The target is a TIGR03067 domain-containing protein from Verrucomicrobiota.

Target sequence: MKRIAGILALFALSTFAMLADDLAQLEGKWSAKKTSPEGKSYTQVIEIKKDKFKFRIVGANDEVALYAEGTVKVETSGPFNVVKFTDIKAGASESDTQSIGDDRASIYMLGEGTWTVASNMDKERRNYKPSLDLYTKSAK

Starting minibinder sequence: QNSQSLTPIQFMMYFMVFMKERPKDMSPEEAQQKIDQIMQSDVFDDLYEAKNLEQGDEVIEKYKDVDEDGREAYEEMKDFLEYIKEQRAQQ

Predicted complex (target, then binder):
Amino acid sequence: MKRIAGILALFALSTFAMLADDLAQLEGKWSAKKTSPEGKSYTQVIEIKKDKFKFRIVGANDEVALYAEGTVKVETSGPFNVVKFTDIKAGASESDTQSIGDDRASIYMLGEGTWTVASNMDKERRNYKPSLDLYTKSAK
Amino acid sequence: QNSQSLTPIQFMMYFMVFMKERPKDMSPEEAQQKIDQIMQSDVFDDLYEAKNLEQGDEVIEKYKDVDEDGREAYEEMKDFLEYIKEQRAQQ
Repeated sequence: MKRIAGILALFALSTFAMLADDLAQLEGKWSAKKTSPEGKSYTQVIEIKKDKFKFRIVGANDEVALYAEGTVKVETSGPFNVVKFTDIKAGASESDTQSIGDDRASIYMLGEGTWTVASNMDKERRNYKPSLDLYTKSAK
Repeated sequence: QNSQSLTPIQFMMYFMVFMKERPKDMSPEEAQQKIDQIMQSDVFDDLYEAKNLEQGDEVIEKYKDVDEDGREAYEEMKDFLEYIKEQRAQQ
């Protein structure tokens, strides 16, 4: 059931999503359910308010395994929509963070209530595999 | 002259389209699980490092005999590579 026809649609959609008001549409709380290589389910949660983000990896029983925060902005780069995360602090909890020192950038597609984000595409980042995350927006 | 090249962007665009064009009865969570499984596979790891279509072909040949557990990821990566080839041949 794997079909390839959607690649042409993706190219057309990427040009459609070049509007500068995407950050306003991203305001709110987004979640993506993920599965680790060991088969464990966890949730990535990102909250965006104005130009600030808060990111959490949440395991079973709502235990926070990772927290990060910082500044977020969106831009276009050629045919791509890019989200950038800067001034990043991360750690085990909101009260136990330290500066990361590096900015992060991802490409994305934004739809109605969905935000698909491709990250870690720079192969020189050695310690991070590429990821693709489908975020869905929470009601509140 | 990038008709032979493979880049990380092509993989991610392919997977982003898969998520958007998923079957109506496939939930976002199910689509995410399938993508996670594929991107955690050995065939994906090797193909993602390929720089061109020839290296891509070598990776696909390397994994042609994977067991049933690796079959879905192998077939998806084979389909990806064939799609790129078809697009280039139509230029």

All structures and changes in binding described here are computed predictions, not measurements.

## Mutant 1: Asp36Arg

Asp36, on the binder's second helix, forms a salt bridge with target Lys34 and a hydrogen bond to the backbone of target Thr35. Swapping it for arginine is predicted to be strongly deleterious. The binder can no longer be placed reliably, plausibly because a positive side chain now faces the lysine that the aspartate attracted. The starting design remains the template, the best design so far, on which each new mutant is built.

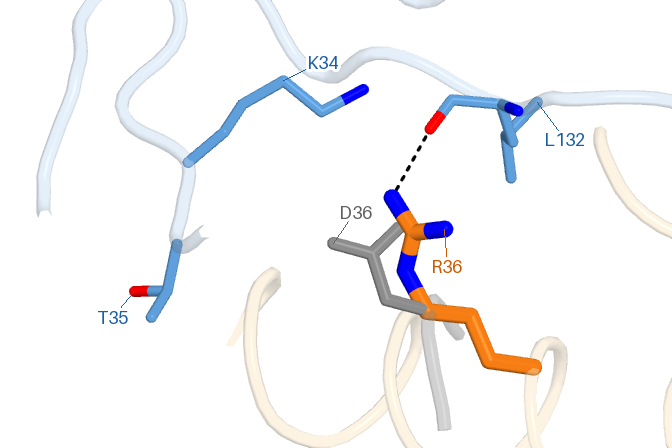
Asp36Arg near target Lys34, Thr35 and Leu132, with the old side chain gray, the new one orange and target residues blue. The close-ups each come from a single predicted structure, whose polar contacts are dashed; some don't hold up in repeat predictions, and the text doesn't count them.

## Mutant 2: Arg22Gln/Glu49Lys

Binder Arg22 sits in a loop without a consistent target contact, while Glu49, on helix 3, grazes target Lys123. The double mutant ranks far lower, and its binding position is uncertain. Repulsion between the new lysine and target Lys123 could contribute, but such sparse contacts do not explain the size of the loss.

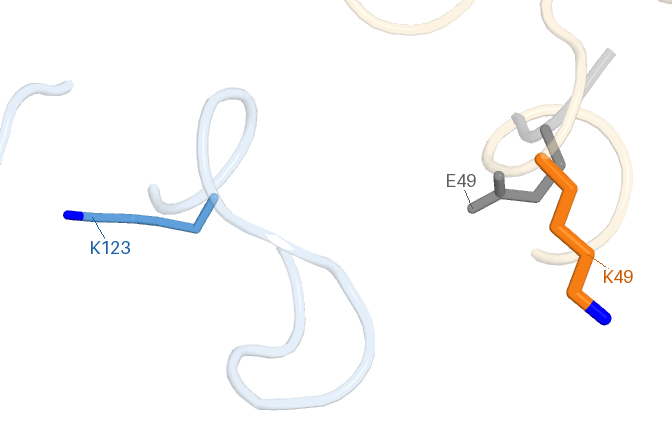
Glu49Lys beside target Lys123.

## Mutant 3: Met16Glu/Gln32His

Binder Met16, on helix 1, nestles among target Ile107, Tyr108, Met109, Thr116, Ala118 and Leu132. On helix 2, binder Gln32 lies against target Lys34 and hydrogen-bonds to the backbone of target Leu132 and Leu134. Replacing both brings a large predicted loss, with no dependable model of the complex. Burying a charge in a mostly hydrophobic patch is probably costly, and histidine may not reproduce glutamine's hydrogen bonds, but this mutant cannot separate the effects.

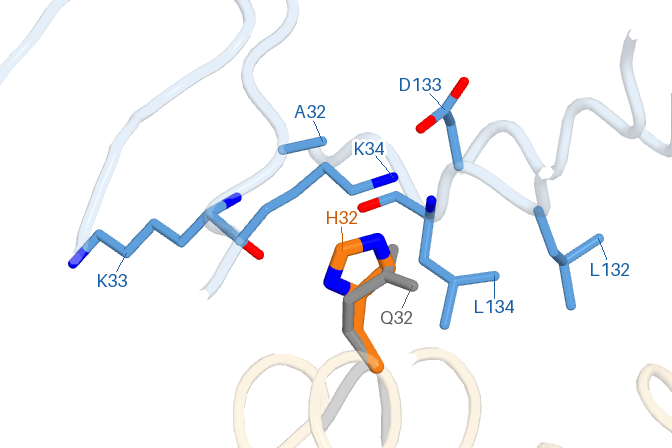
Gln32His with target Ala32 to Lys34 and Leu132 to Leu134.

## Mutant 4: Glu29Asp

This swap shortens a side chain on binder helix 2 that only brushes target Lys33. Predicted affinity increases. Asp29 now rests against that lysine and forms a salt bridge with it. Since the charge is unchanged, the likely benefit is geometric: the shorter, less flexible side chain holds its carboxylate where the lysine can meet it. Glu29Asp enters the template.

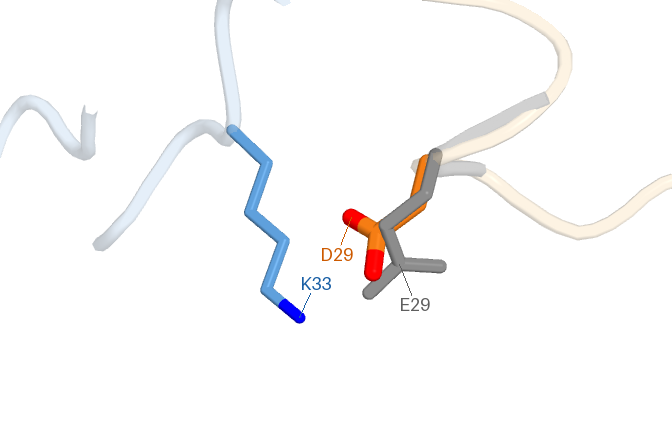
Glu29Asp beside target Lys33.

## Mutant 5: Lys20Met/Met39Asp

Lys20, on binder helix 1, has no regular partner on the target, whereas Met39, on helix 2, leans on target Pro130 and Ser131. With both swapped, the modelled interaction gets much weaker and no clear binding arrangement emerges. Trading Met39's nonpolar contact for a short, charged group is the likelier cause, although Lys20Met may share the blame.

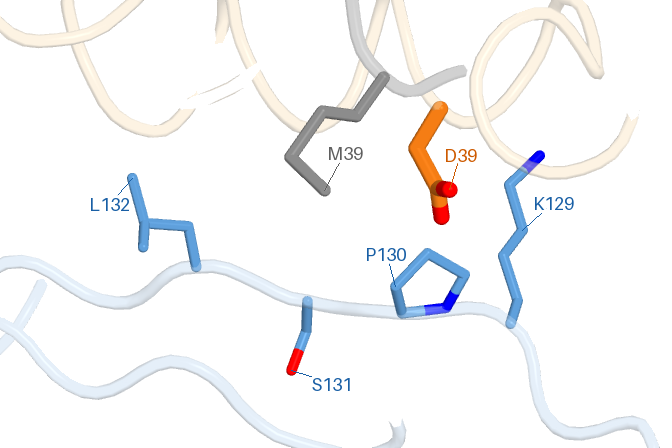
Met39Asp, overlaid on the template's pose, with target Lys129, Pro130, Ser131 and Leu132.

## Mutant 6: Gln40Asn/Gln87Glu

Binder Gln40, on helix 2, hydrogen-bonds to the backbone of target Thr35 and touches target Pro37. Gln87, on binder helix 5, makes no lasting contact. The pair is predicted to be beneficial, and both swaps join the template.

Asn40 keeps the old contacts and adds a hydrogen bond to the backbone of target Ser36. Glu87 skims target Gly6, and binder Met19 picks up target Thr116. A better fit of the shorter amide against the target backbone is a reasonable explanation, though neither swap is tested alone.

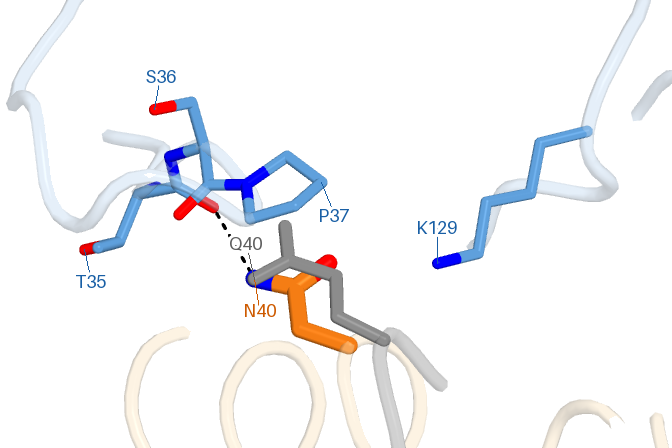
Gln40Asn with target Thr35, Ser36, Pro37 and Lys129.

## Mutant 7: Phe44Tyr

Phe44, on binder helix 3, sets its ring against target Pro130, and tyrosine adds a hydroxyl to that ring. Predicted affinity decreases sharply, and the binder's placement becomes unreliable. The hydroxyl may be awkward to accommodate in this template, but there are no trustworthy contacts to show why.

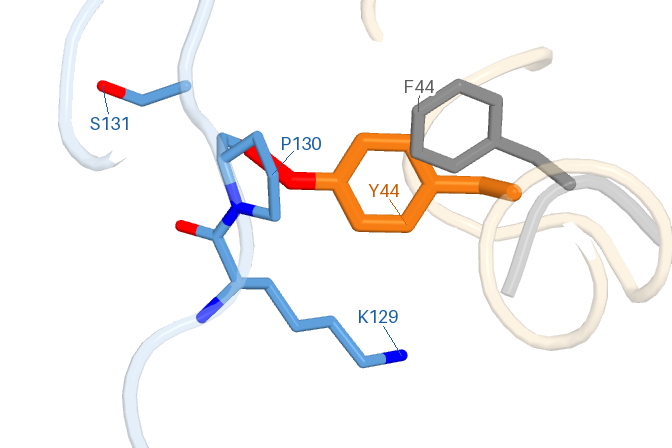
Phe44Tyr with target Lys129, Pro130 and Ser131.

## Mutant 8: Gln32Asp/Asp36Glu

Both swaps fall on binder helix 2, where Gln32 bonds to the target backbone at Leu132 and Leu134, and Asp36 engages target Lys34 and Thr35. This mutant ranks lower than the template.

The binder shifts, and Asp32 takes over the salt bridge to target Lys34 and the bond to target Thr35. Glu36 is left with only glancing contacts, and the glutamine's backbone bonds are gone. Relocating the salt bridge apparently does not make up for them, even with some new hydrophobic contacts elsewhere.

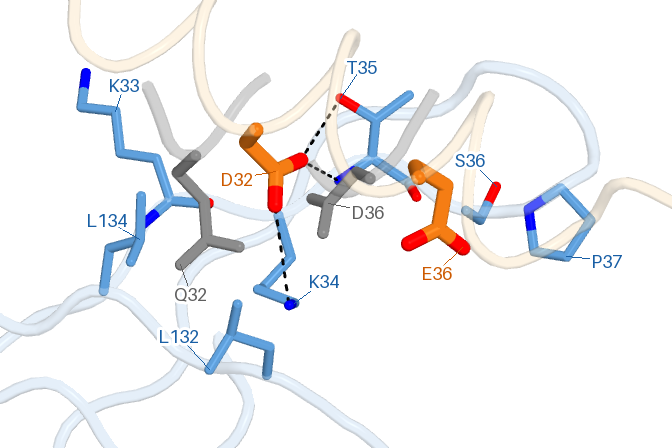
Gln32Asp/Asp36Glu with target Lys33 to Pro37, Leu132 and Leu134.

## Mutant 9: Phe18Glu/Val66Ala

Phe18, on binder helix 1, touches target Met1, while Val66 lies in a binder loop with no stable target contact. The result is a predicted gain, and both swaps are carried forward.

Neither new residue engages the target consistently. Binder Gln32 gains packing against target Leu134, while binder Met12, Phe15 and Met19 lose contact with target Pro130, Leu132 and Thr116, respectively. These changes do not readily explain the improvement, and neither swap can be credited alone.

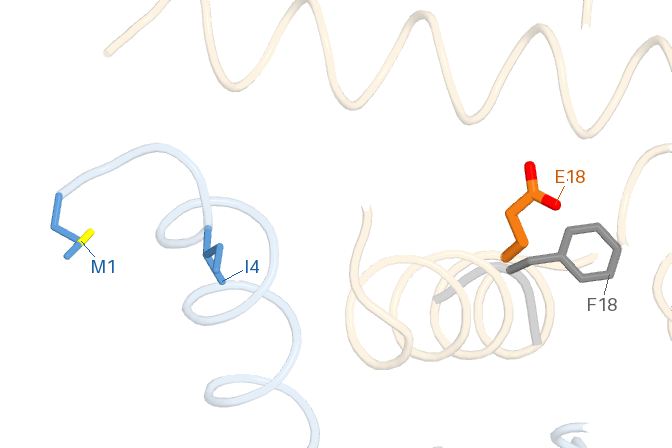
Phe18Glu with target Met1 and Ile4.

## Mutant 10: Gln32His

Here histidine alone replaces binder Gln32, which lies against target Lys34 and Leu134 and bonds to the target backbone at Leu132 and Leu134. The modelled interaction gets far weaker.

The binder moves, and His32 keeps the bond to target Leu132 but loses the one to Leu134. Binder Leu6 and Pro8 also release target Lys123. Glutamine's flexible amide can donate and accept hydrogen bonds at once, and a rigid ring probably cannot match its geometry along this strand.

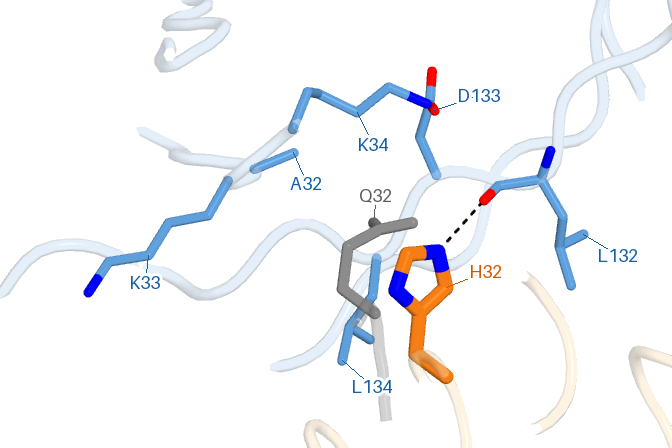
Gln32His with target Ala32, Lys33, Lys34, Leu132, Asp133 and Leu134.

## Mutant 11: Pro8Asn

Pro8, early in binder helix 1, sits against target Met121 and Lys123. Asparagine here is predicted to be highly deleterious. It still touches target Met121 and even bonds to its backbone, but the contact with target Lys123 disappears, as does binder Leu6's backbone hydrogen bond to that lysine. Proline's rigidity may hold this end of the helix in register, a service that a new hydrogen bond would not replace.

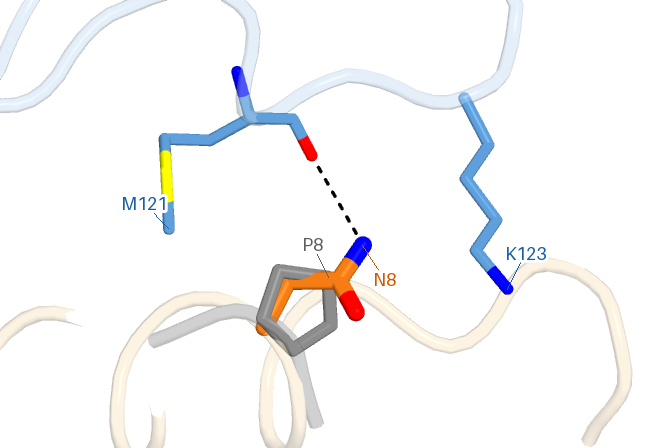
Pro8Asn with target Met121 and Lys123.

## Mutant 12: Asp29Glu/Ala31Phe

On binder helix 2, Asp29, the salt-bridge partner of target Lys33, returns to glutamate, and Ala31, in faint contact with target Leu134, becomes phenylalanine. A large predicted loss follows, with no well-defined bound position. The reversion probably gives up the earlier gain, but previous designs docked with Glu29, so crowding by the new ring is also a suspect.

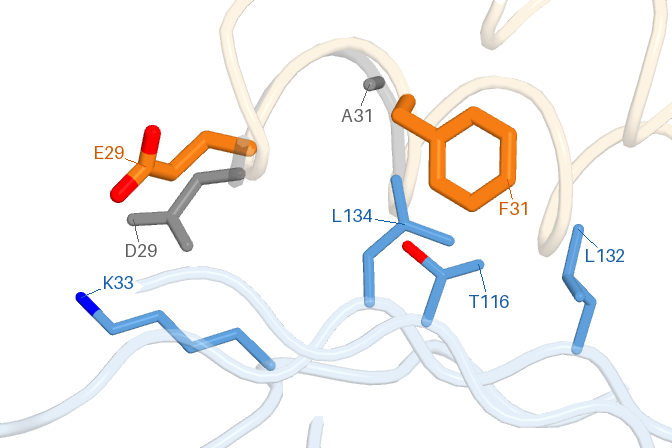
Asp29Glu/Ala31Phe, overlaid on the template's pose, with target Lys33, Thr116, Leu132 and Leu134.

## Mutant 13: Phe44Tyr/Tyr83Lys

Tyrosine again replaces binder Phe44 against target Pro130, this time together with a swap at Tyr83, on binder helix 5, which brushes target Gly6 and Ile7. The combination is predicted to be about neutral, and the template is kept.

Tyr44 only grazes target Pro130, Lys83 has no persistent contact, and binder Met12 regains that proline. Tyrosine at position 44 is therefore tolerated in some settings. The difference from mutant 7 could come from Tyr83Lys or from the updated template, and the contacts do not settle which.

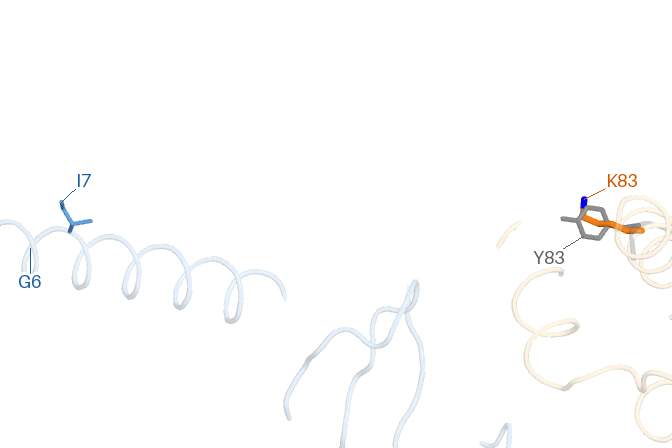
Tyr83Lys with target Gly6 and Ile7.

## Mutant 14: Met13Gln/Phe15Met

On binder helix 1, Met13 fits against target Leu8, Phe11 and Phe80, while Phe15 just reaches target Leu132. Predicted affinity decreases greatly with these swaps. In the shifted complex, Met15 does settle against target Leu132, but Gln13 retains only target Phe80. A polar amide probably suits this hydrophobic cluster poorly, although its effect is not isolated.

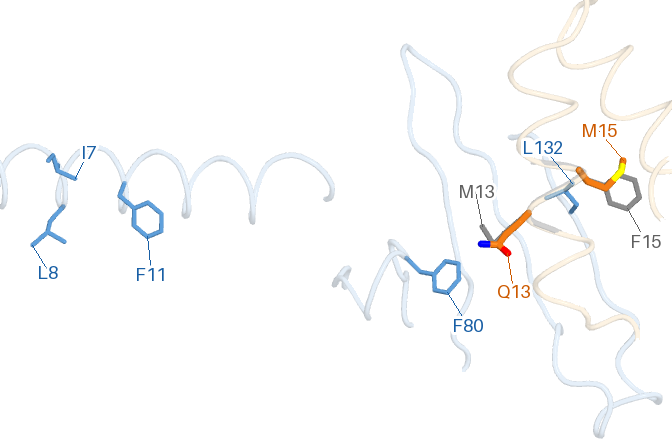
Met13Gln/Phe15Met with target Ile7, Leu8, Phe11, Phe80 and Leu132.

## Mutant 15: Phe44Glu

Glutamate takes the place of binder Phe44, whose ring covers target Pro130. The mutant ranks much lower and cannot be docked with any certainty. Aromatic faces pair well with proline rings, so the likely problem is that a charged, water-seeking side chain offers no comparable surface.

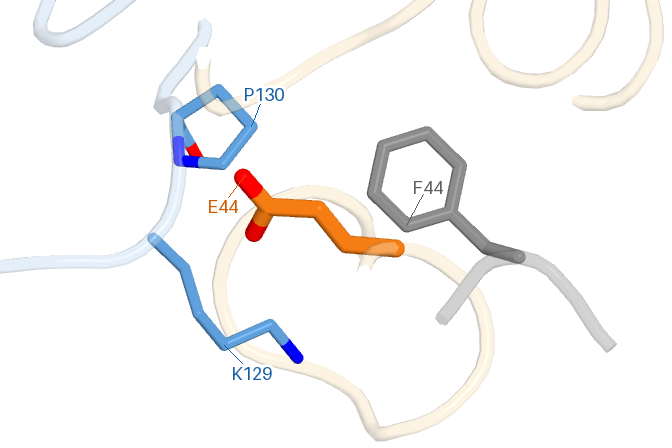
Phe44Glu, overlaid on the template's pose, with target Lys129 and Pro130.

## Mutant 16: Asp36Asn/Tyr48Phe

One swap removes the charge from binder Asp36, the partner of target Lys34 and Thr35. The other removes the hydroxyl from Tyr48, on binder helix 3, which touches target Pro130 and both touches and hydrogen-bonds with target Lys123. Together they are predicted to be severely deleterious.

Asn36 keeps only marginal contacts, and Phe48 holds target Pro130 but loses Lys123. The bonds from binder Leu6 to target Lys123 and from binder Asn40 to target Ser36 vanish too. Preserving shape seems insufficient when the polar groups change, though either swap could dominate.

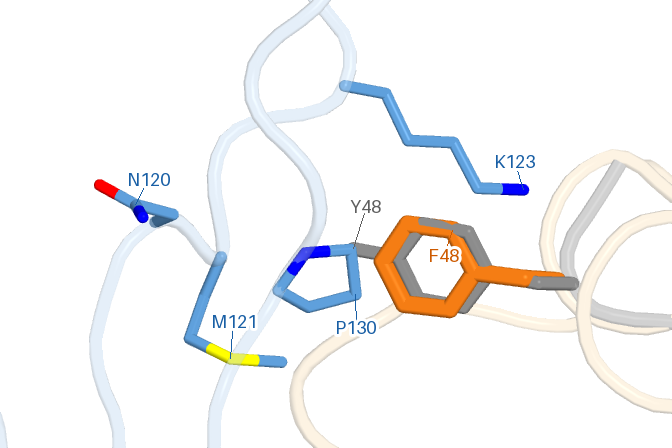
Tyr48Phe with target Asn120, Met121, Lys123 and Pro130.

## Mutant 17: Met12Asn/Gln91Trp

Binder Met12, on helix 1, lies against target Ala118 and Met121, while Gln91, at the binder's C-terminus, has no settled contact. This pair produces a large predicted loss.

Asn12 keeps target Ala118 and bonds to the backbone of target Ser119, but gives up Met121. The binder shifts, forming some new contacts while its Leu6 and Pro8 leave target Lys123 and its Ile9 leaves target Phe80. Trp91 finds no partner, so losing methionine's hydrophobic reach is the more plausible cause.

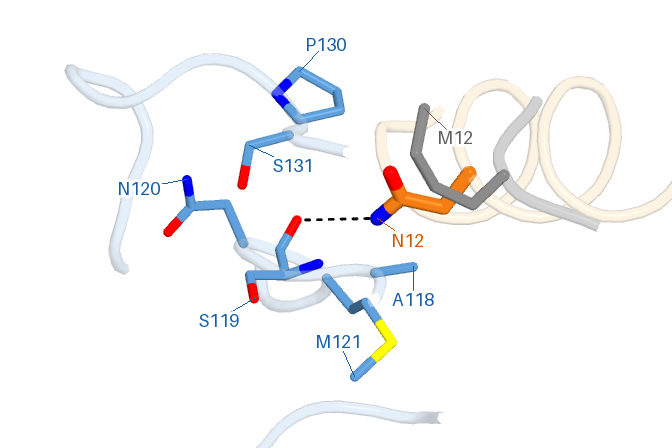
Met12Asn with target Ala118 to Met121, Pro130 and Ser131.

## The final design and what the target favors

The best design is mutant 9, which carries Phe18Glu/Glu29Asp/Gln40Asn/Val66Ala/Gln87Glu. It ranks far higher than the start, and its interface is predicted with confidence.

Final sequence: QNSQSLTPIQFMMYFMVEMKERPKDMSPDEAQQKIDQIMNSDVFDDLYEAKNLEQGDEVIEKYKDADEDGREAYEEMKDFLEYIKEERAQQ

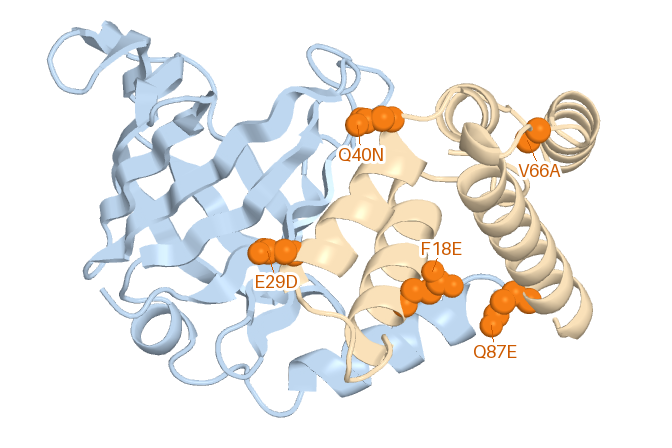
The whole final complex, with the target pale blue, the binder pale orange and side chains that differ from the start as orange spheres.

The predictions favor a hydrophobic face on binder helix 1. Its Ile9, Met12, Met13 and Met16 cover a target surface that includes Leu8, Phe11, Phe80, Ile107, Met109, Ala118 and Met121, and long nonpolar side chains appear to suit it. Nearby, binder Pro8 and the Leu6 backbone hold target Lys123.

On binder helix 2, they favor precisely sized polar groups: aspartates at 29 and 36 for target Lys33 and Lys34, and glutamine at 32 for the backbone of target Leu132 and Leu134. Binder Asn40, adopted as part of a pair, bonds to the backbone of target Thr35 and Ser36.

Around target Pro130, they favor the nonpolar and aromatic surfaces of binder Met39, Phe44 and Tyr48. The tyrosine also reaches target Lys123, and binder Asp45 pairs with target Lys129.

The predictions argue against polar or charged swaps in these hydrophobic patches, positive charges facing the target's lysines and, more tentatively, bulk at binder position 31, with several of these warnings resting on paired swaps. They also disfavor gaining a hydrogen bond at the expense of established packing.